A minibinder and its variants against a Sphingomonas histidine kinase

The target is a histidine kinase from Sphingomonas, possibly a single domain of it: MFVQPLPGSGLCARDPLIPLPAAWECDLDTNAIRWSPGVYDLFGIPRGAPVTRDDIVAMYTPESRGLLEAVRSRAIAEGGSFTIDVQIQRRDGAVRRMRLTADVQFEQGRPVRLYGTKLDVTDE

The starting binder is a helical miniprotein of 91 residues: NDEDIKVIEGANLEELKEILKEIETVLKKLKKASGDKKRIKRRISYLIKLIKYVRKTRKKIAKKDPSEDVRFFGYQIKYFYRAAKKARAAL

The site combines strands, carrying target Ala23, Glu25, Arg34, Asp103 and Tyr115, with a long N-terminal loop rich in leucine and proline. The starting binder meets it with helices 3 and 4. All structures and effects on binding are computed rather than measured, and may be mistaken. Each design is compared with the template, the best sequence so far.

R71H/F72Y is a poorer predicted binder than the start. In helix 4 of the template, Arg71 forms a salt bridge with target Glu25, and Phe72 lies across the strands around target Trp24 and Trp35. The variant cannot be placed reliably, so lost charge and a hydroxyl that is costly to bury are only possible explanations.

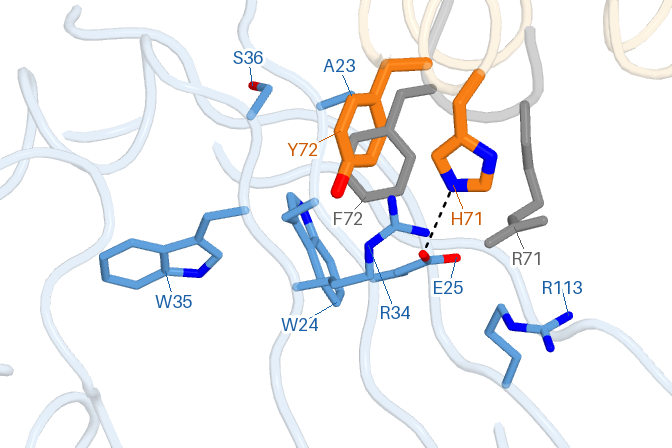
F72Y and R71H near target Trp24, Glu25 and Arg34, with old side chains gray, new ones orange and target residues blue. The close-ups each come from a single predicted structure, whose polar contacts are dashed; the text goes by what most predictions agree on, which may be fewer bonds.

I8F/F72K gives a far poorer predicted binder, with no dependable pose. Binder Ile8, in helix 1, has no lasting target contact to lose. Suspicion falls mainly on replacing the well-packed Phe72 ring with a flexible, charged lysine, although the substitutions are not tested separately.

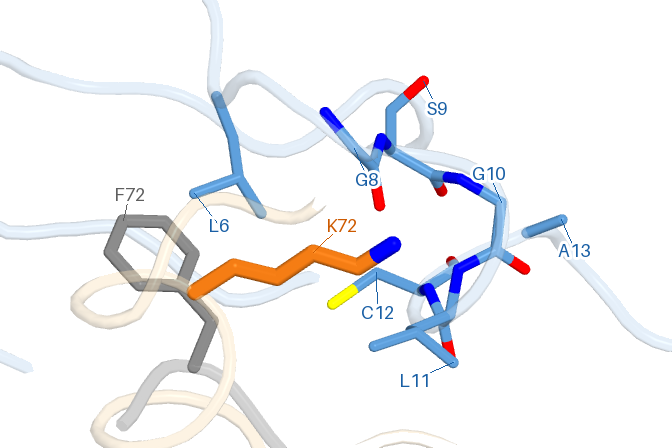
F72K laid onto the template's pose, with target Leu6 and Gly8 through Ala13.

With E68Q/Y75F, the design is a much poorer predicted binder, and its placement is uncertain. Binder Glu68 normally pairs with target Arg34, while binder Tyr75 rests against target Ala23, Trp24 and Tyr115 and hydrogen-bonds to Glu25. Both helix 4 substitutions roughly preserve shape, suggesting that the missing charge, hydroxyl or both matter.

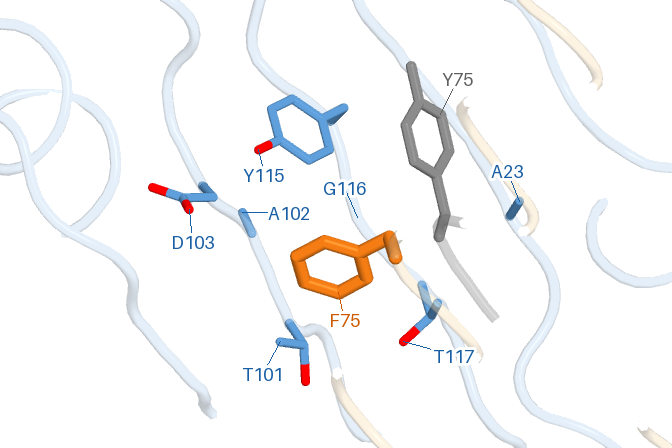
Y75F with target Ala23, Asp103 and Tyr115.

D4E/K49I is a far better predicted binder and becomes the template. Binder position 4, in helix 1, makes no steady contact in either form. In helix 3, isoleucine replaces lysine against target Ile18, plausibly a better nonpolar match. The binder also shifts: its Tyr53 reaches target Ile18, its Lys56 meets target Leu20, and its Asp69 takes over from Glu68 in pairing with target Arg34.

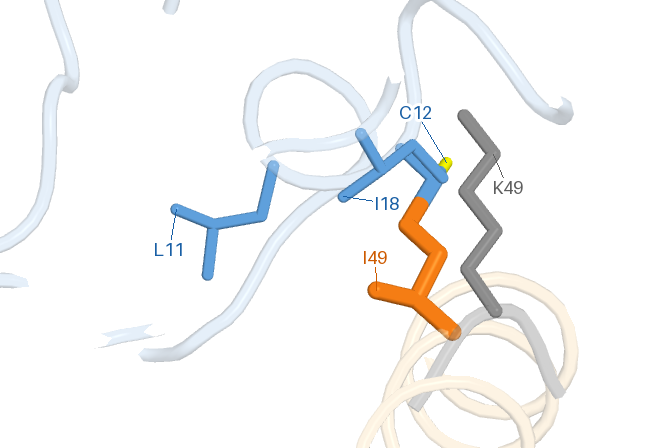
K49I near target Leu11, Cys12 and Ile18, with the old binder laid onto the new pose.

R71Q/R82N yields a far poorer predicted binder. The two helix 4 arginines form salt bridges with target Glu25 and Asp103, respectively. In the altered pose, binder Gln71 only grazes target Glu25 and Arg34, and Asn82 finds no steady partner. Shorter, neutral amides seem unable to replace this pair of charges.

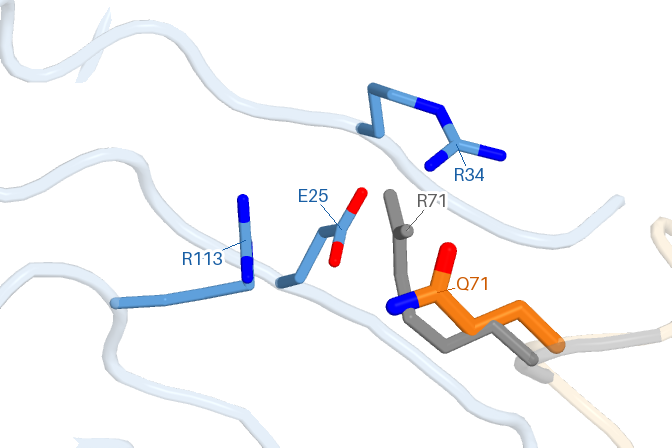
R71Q beside target Glu25, Arg34 and Arg113.

E22R/E24Y makes a better predicted binder, and both substitutions are carried forward. Neither helix 2 glutamate holds a target contact, whereas Arg22 lies along target Pro5, Leu11 and Leu17, and Tyr24 covers target Ile18 through Pro21. The pose moves, and binder Ile49 and Tyr53 lose their packing against the loop. An aromatic ring and arginine's long hydrocarbon stem probably help helix 2 take over this nonpolar surface.

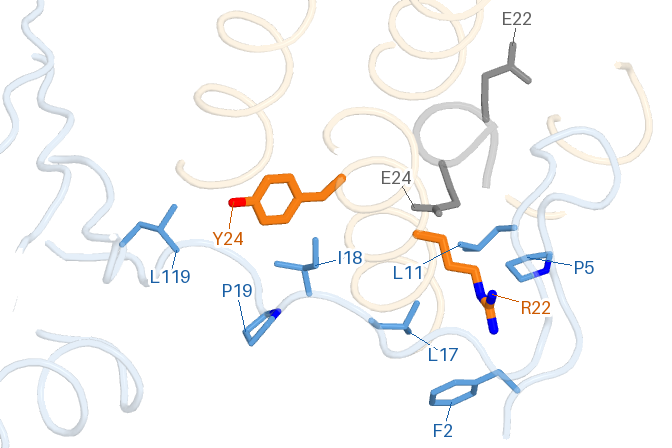
E22R and E24Y with target Pro5, Leu11 and Leu17 through Pro19, the old binder laid onto the new pose.

Y75W/R82H is a much poorer predicted binder than this new template. Binder Trp75 still hydrogen-bonds to target Glu25 but no longer touches target Trp24, and binder His82 loses the salt bridge to target Asp103. Extra packing by binder Lys78 and Tyr79 does not compensate. The bulkier ring, the lost charge or both may be responsible.

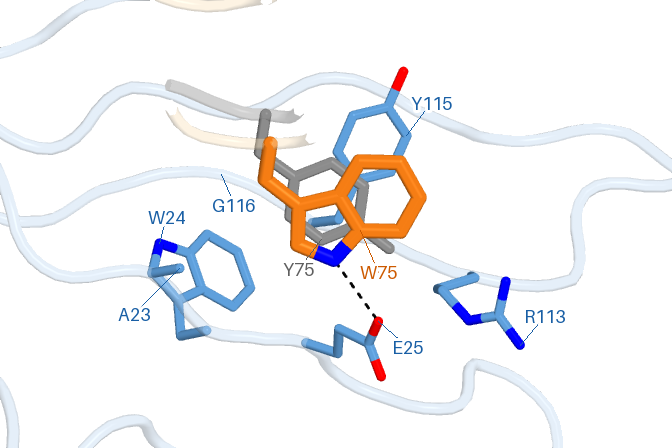
Y75W among target Ala23, Trp24, Glu25 and Tyr115.

K29A/R71Q produces a poorer predicted binder. Alanine in helix 2 removes a salt bridge to target Asp15, while Gln71 exchanges the bridge to target Glu25 for a hydrogen bond to target Arg34. Binder Tyr24 also loses target Pro19 and Pro21. Relieving the repulsion between binder Arg71 and target Arg34 apparently does not repay these losses.

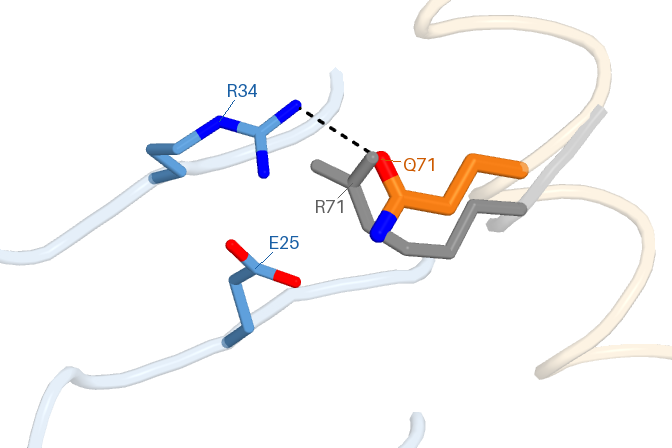
R71Q with target Glu25 and Arg34.

E68L/Y75H is a far poorer predicted binder, for which no trustworthy pose emerges. Leucine cannot reproduce the salt bridge from binder Glu68 to target Arg34. Histidine is shorter than tyrosine and may be unable both to cover the strands and to reach target Glu25.

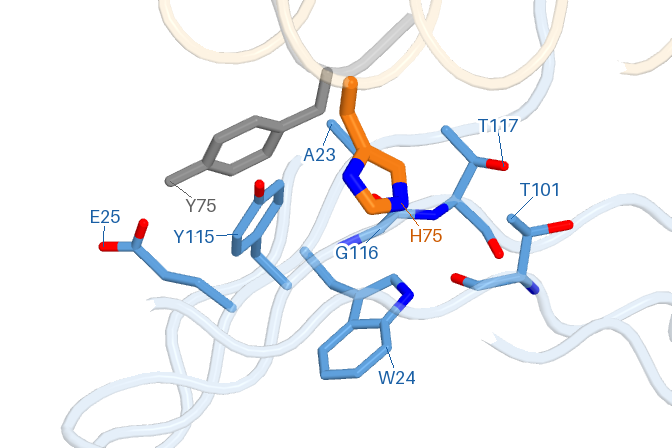
Y75H laid onto the template's pose, near target Ala23, Trp24, Glu25 and Tyr115.

R22M/Y75L also gives a much poorer predicted binder. Binder Met22 keeps arginine's loop contacts and adds target Phe2. Binder Leu75, however, loses target Trp24 and the hydrogen bond to Glu25, and binder Lys78 gives up its salt bridge to target Asp103. These losses make position 75 the likelier cause.

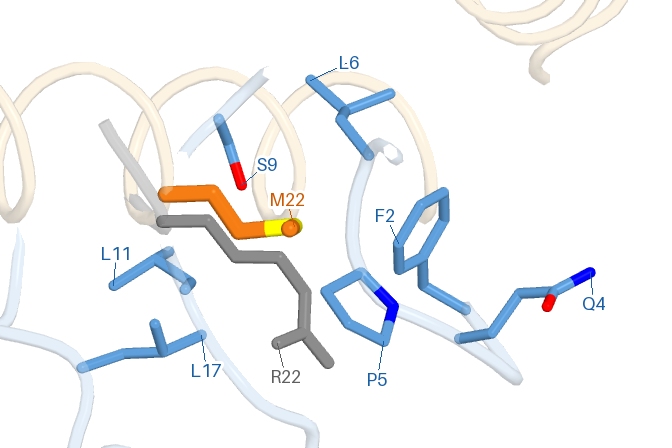
R22M with target Phe2, Pro5, Leu11 and Leu17.

E4D/F80V is a better predicted binder and becomes the template, restoring the original Asp4. Either acid at that position touches target Leu6 and Pro7. In helix 4, Phe80 leans on target Leu20 and Pro21, whereas valine merely brushes Leu20. Binder Ile23 gains contact with target Leu6, but the contacts do not clearly explain the improvement.

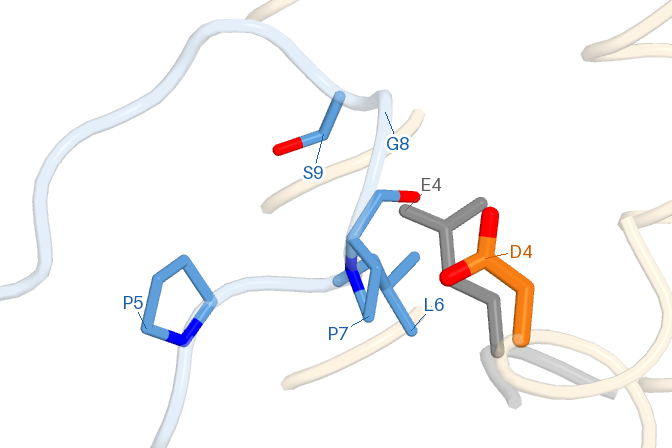
E4D beside target Pro5 through Ser9.

V7I/K28I is a comparable predicted binder, so the template stands. The longer Ile7 in helix 1 reaches target Leu6 as binder Ile23 loses it, and Ile28 in helix 2 meets target Ile18 as lysine does. Nonpolar contact seems mostly to be redistributed.

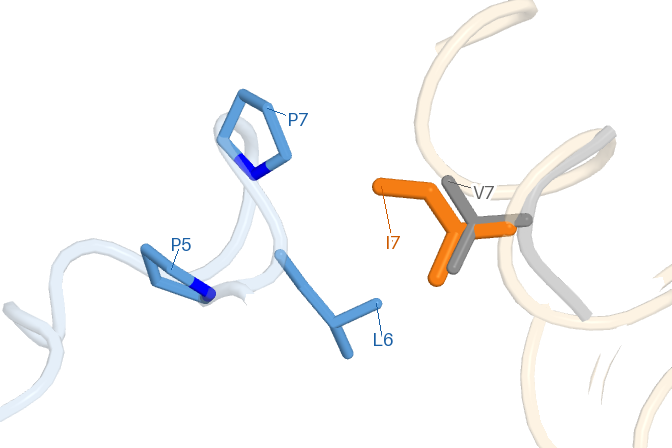
V7I near target Pro5, Leu6 and Pro7.

With E3T/D4F, predicted binding is about unchanged, and neither substitution is kept. Binder position 3 remains without a steady partner, and Phe4 touches the same target Leu6 and Pro7 as aspartate. Other loop contacts come and go, but a larger, nonpolar side chain here brings no evident benefit.

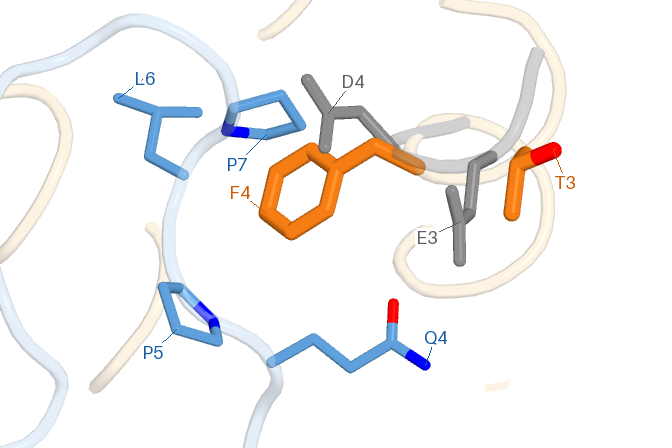
D4F and E3T with target Gln4 through Pro7.

E3L/Y75E is a poorer predicted binder. Binder Leu3 makes no lasting contact. Binder Glu75 hydrogen-bonds to the backbone of target Trp24 and pairs with target Arg113, but puts negative charge beside target Glu25, tyrosine's former partner. Repulsion and the missing ring probably outweigh the new bonds, and some loop contacts also lapse.

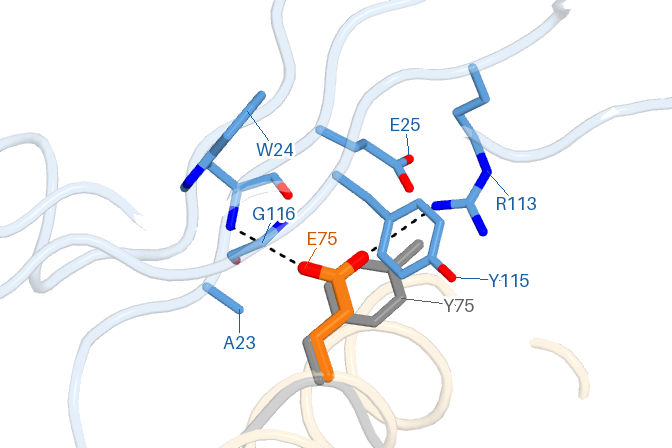
Y75E among target Trp24, Glu25, Arg113 and Tyr115.

R22L/R82M is about as good a predicted binder as the template, which stays. Binder Leu22 retains the loop contacts and adds target Leu6, consistent with a role for hydrocarbon more than charge. Binder Met82 loses the bridge to target Asp103, so that bridge is either dispensable or offset by the new packing.

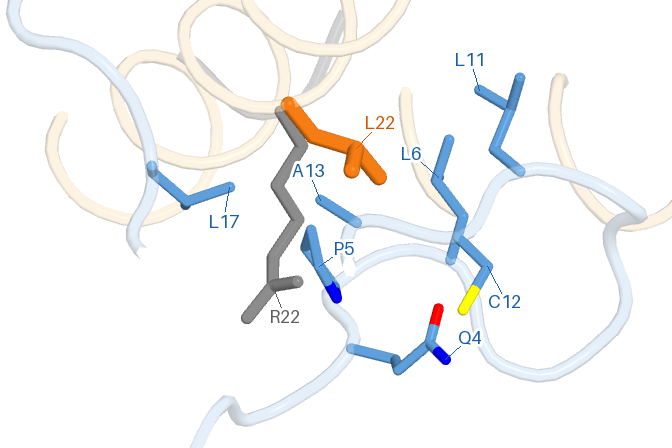
R22L with target Pro5, Leu6, Leu11 and Leu17.

K21A/K78R leaves predicted binding much the same and is not adopted. Alanine in helix 2 still touches target Leu17 and Leu20. Arginine in helix 4 preserves the salt bridge to target Asp103, though not the hydrogen bond to Tyr115. Each appears to keep its predecessor's main function.

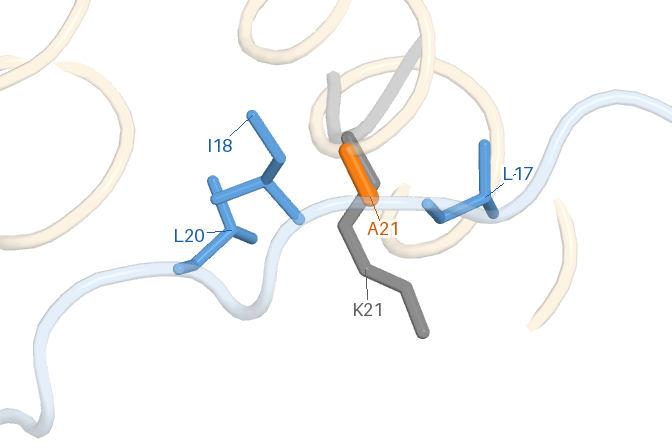
K21A beside target Leu17, Ile18 and Leu20.

E9K/Y53K gives a similar predicted binder, and the template is retained. Neither binder position has a steady target contact before or after substitution. Tyr53 belongs to the starting interface but has since moved out of it, which probably explains the tolerance.

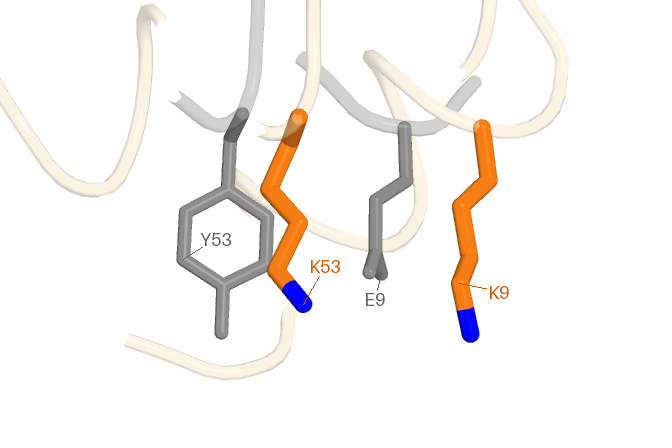
E9K and Y53K, with no target residue close enough to be drawn.

E18H/E68D is roughly an equal predicted binder and is not carried forward. In helix 2, histidine meets target Val3 and Leu17, where glutamate only skims Leu17. Binder Asp68 keeps the negative charge and pairs with target Arg34. These gains may be balanced by binder Arg43 losing its hydrogen bond to target Ser9, and binder Phe72 its contact with target Trp24.

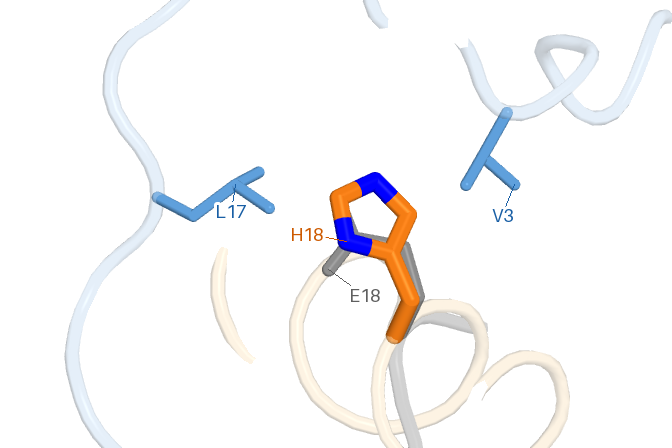
E18H with target Val3 and Leu17.

The best design overall, a far better predicted binder than the start, carries E22R/E24Y/K49I/F80V: NDEDIKVIEGANLEELKEILKRIYTVLKKLKKASGDKKRIKRRISYLIILIKYVRKTRKKIAKKDPSEDVRFFGYQIKYVYRAAKKARAAL

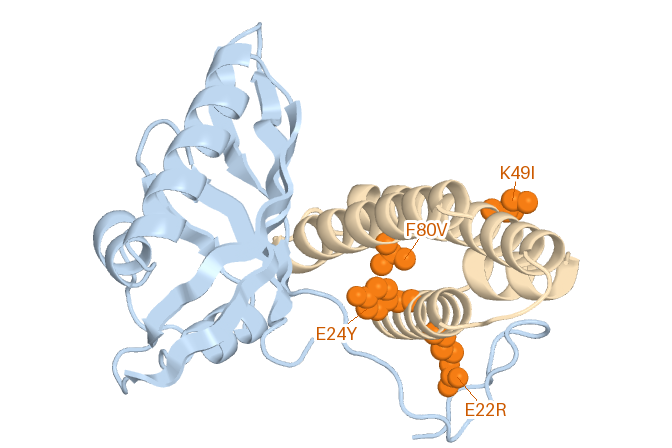
The final complex, with the target pale blue, the binder pale orange and side chains that differ from the start as orange spheres.

Against the target's strands, the predictions favor aromatic side chains flanked by complementary charges on helix 4. Binder Phe72 supplies a broad nonpolar face, while Tyr75 combines ring packing with a hydrogen bond to target Glu25. Around them, the favored binder has Arg71 for target Glu25, a positive residue at 78 for target Asp103, and an acid at 68 near target Arg34. The case for binder Arg82 is weaker.

Along the target's loop, the predictions favor hydrocarbon surface from helix 2, with arginine or leucine at 22 and tyrosine at 24. Binder Ile49 and Val80 accompany improvements but contribute little direct contact in the final model, and further nonpolar bulk in helix 1 shows no clear benefit. Because the substitutions come in pairs, individual roles remain inferences. The changes to avoid are replacements of binder Arg71, Phe72 or Tyr75, since every design that alters one of them is a poorer predicted binder.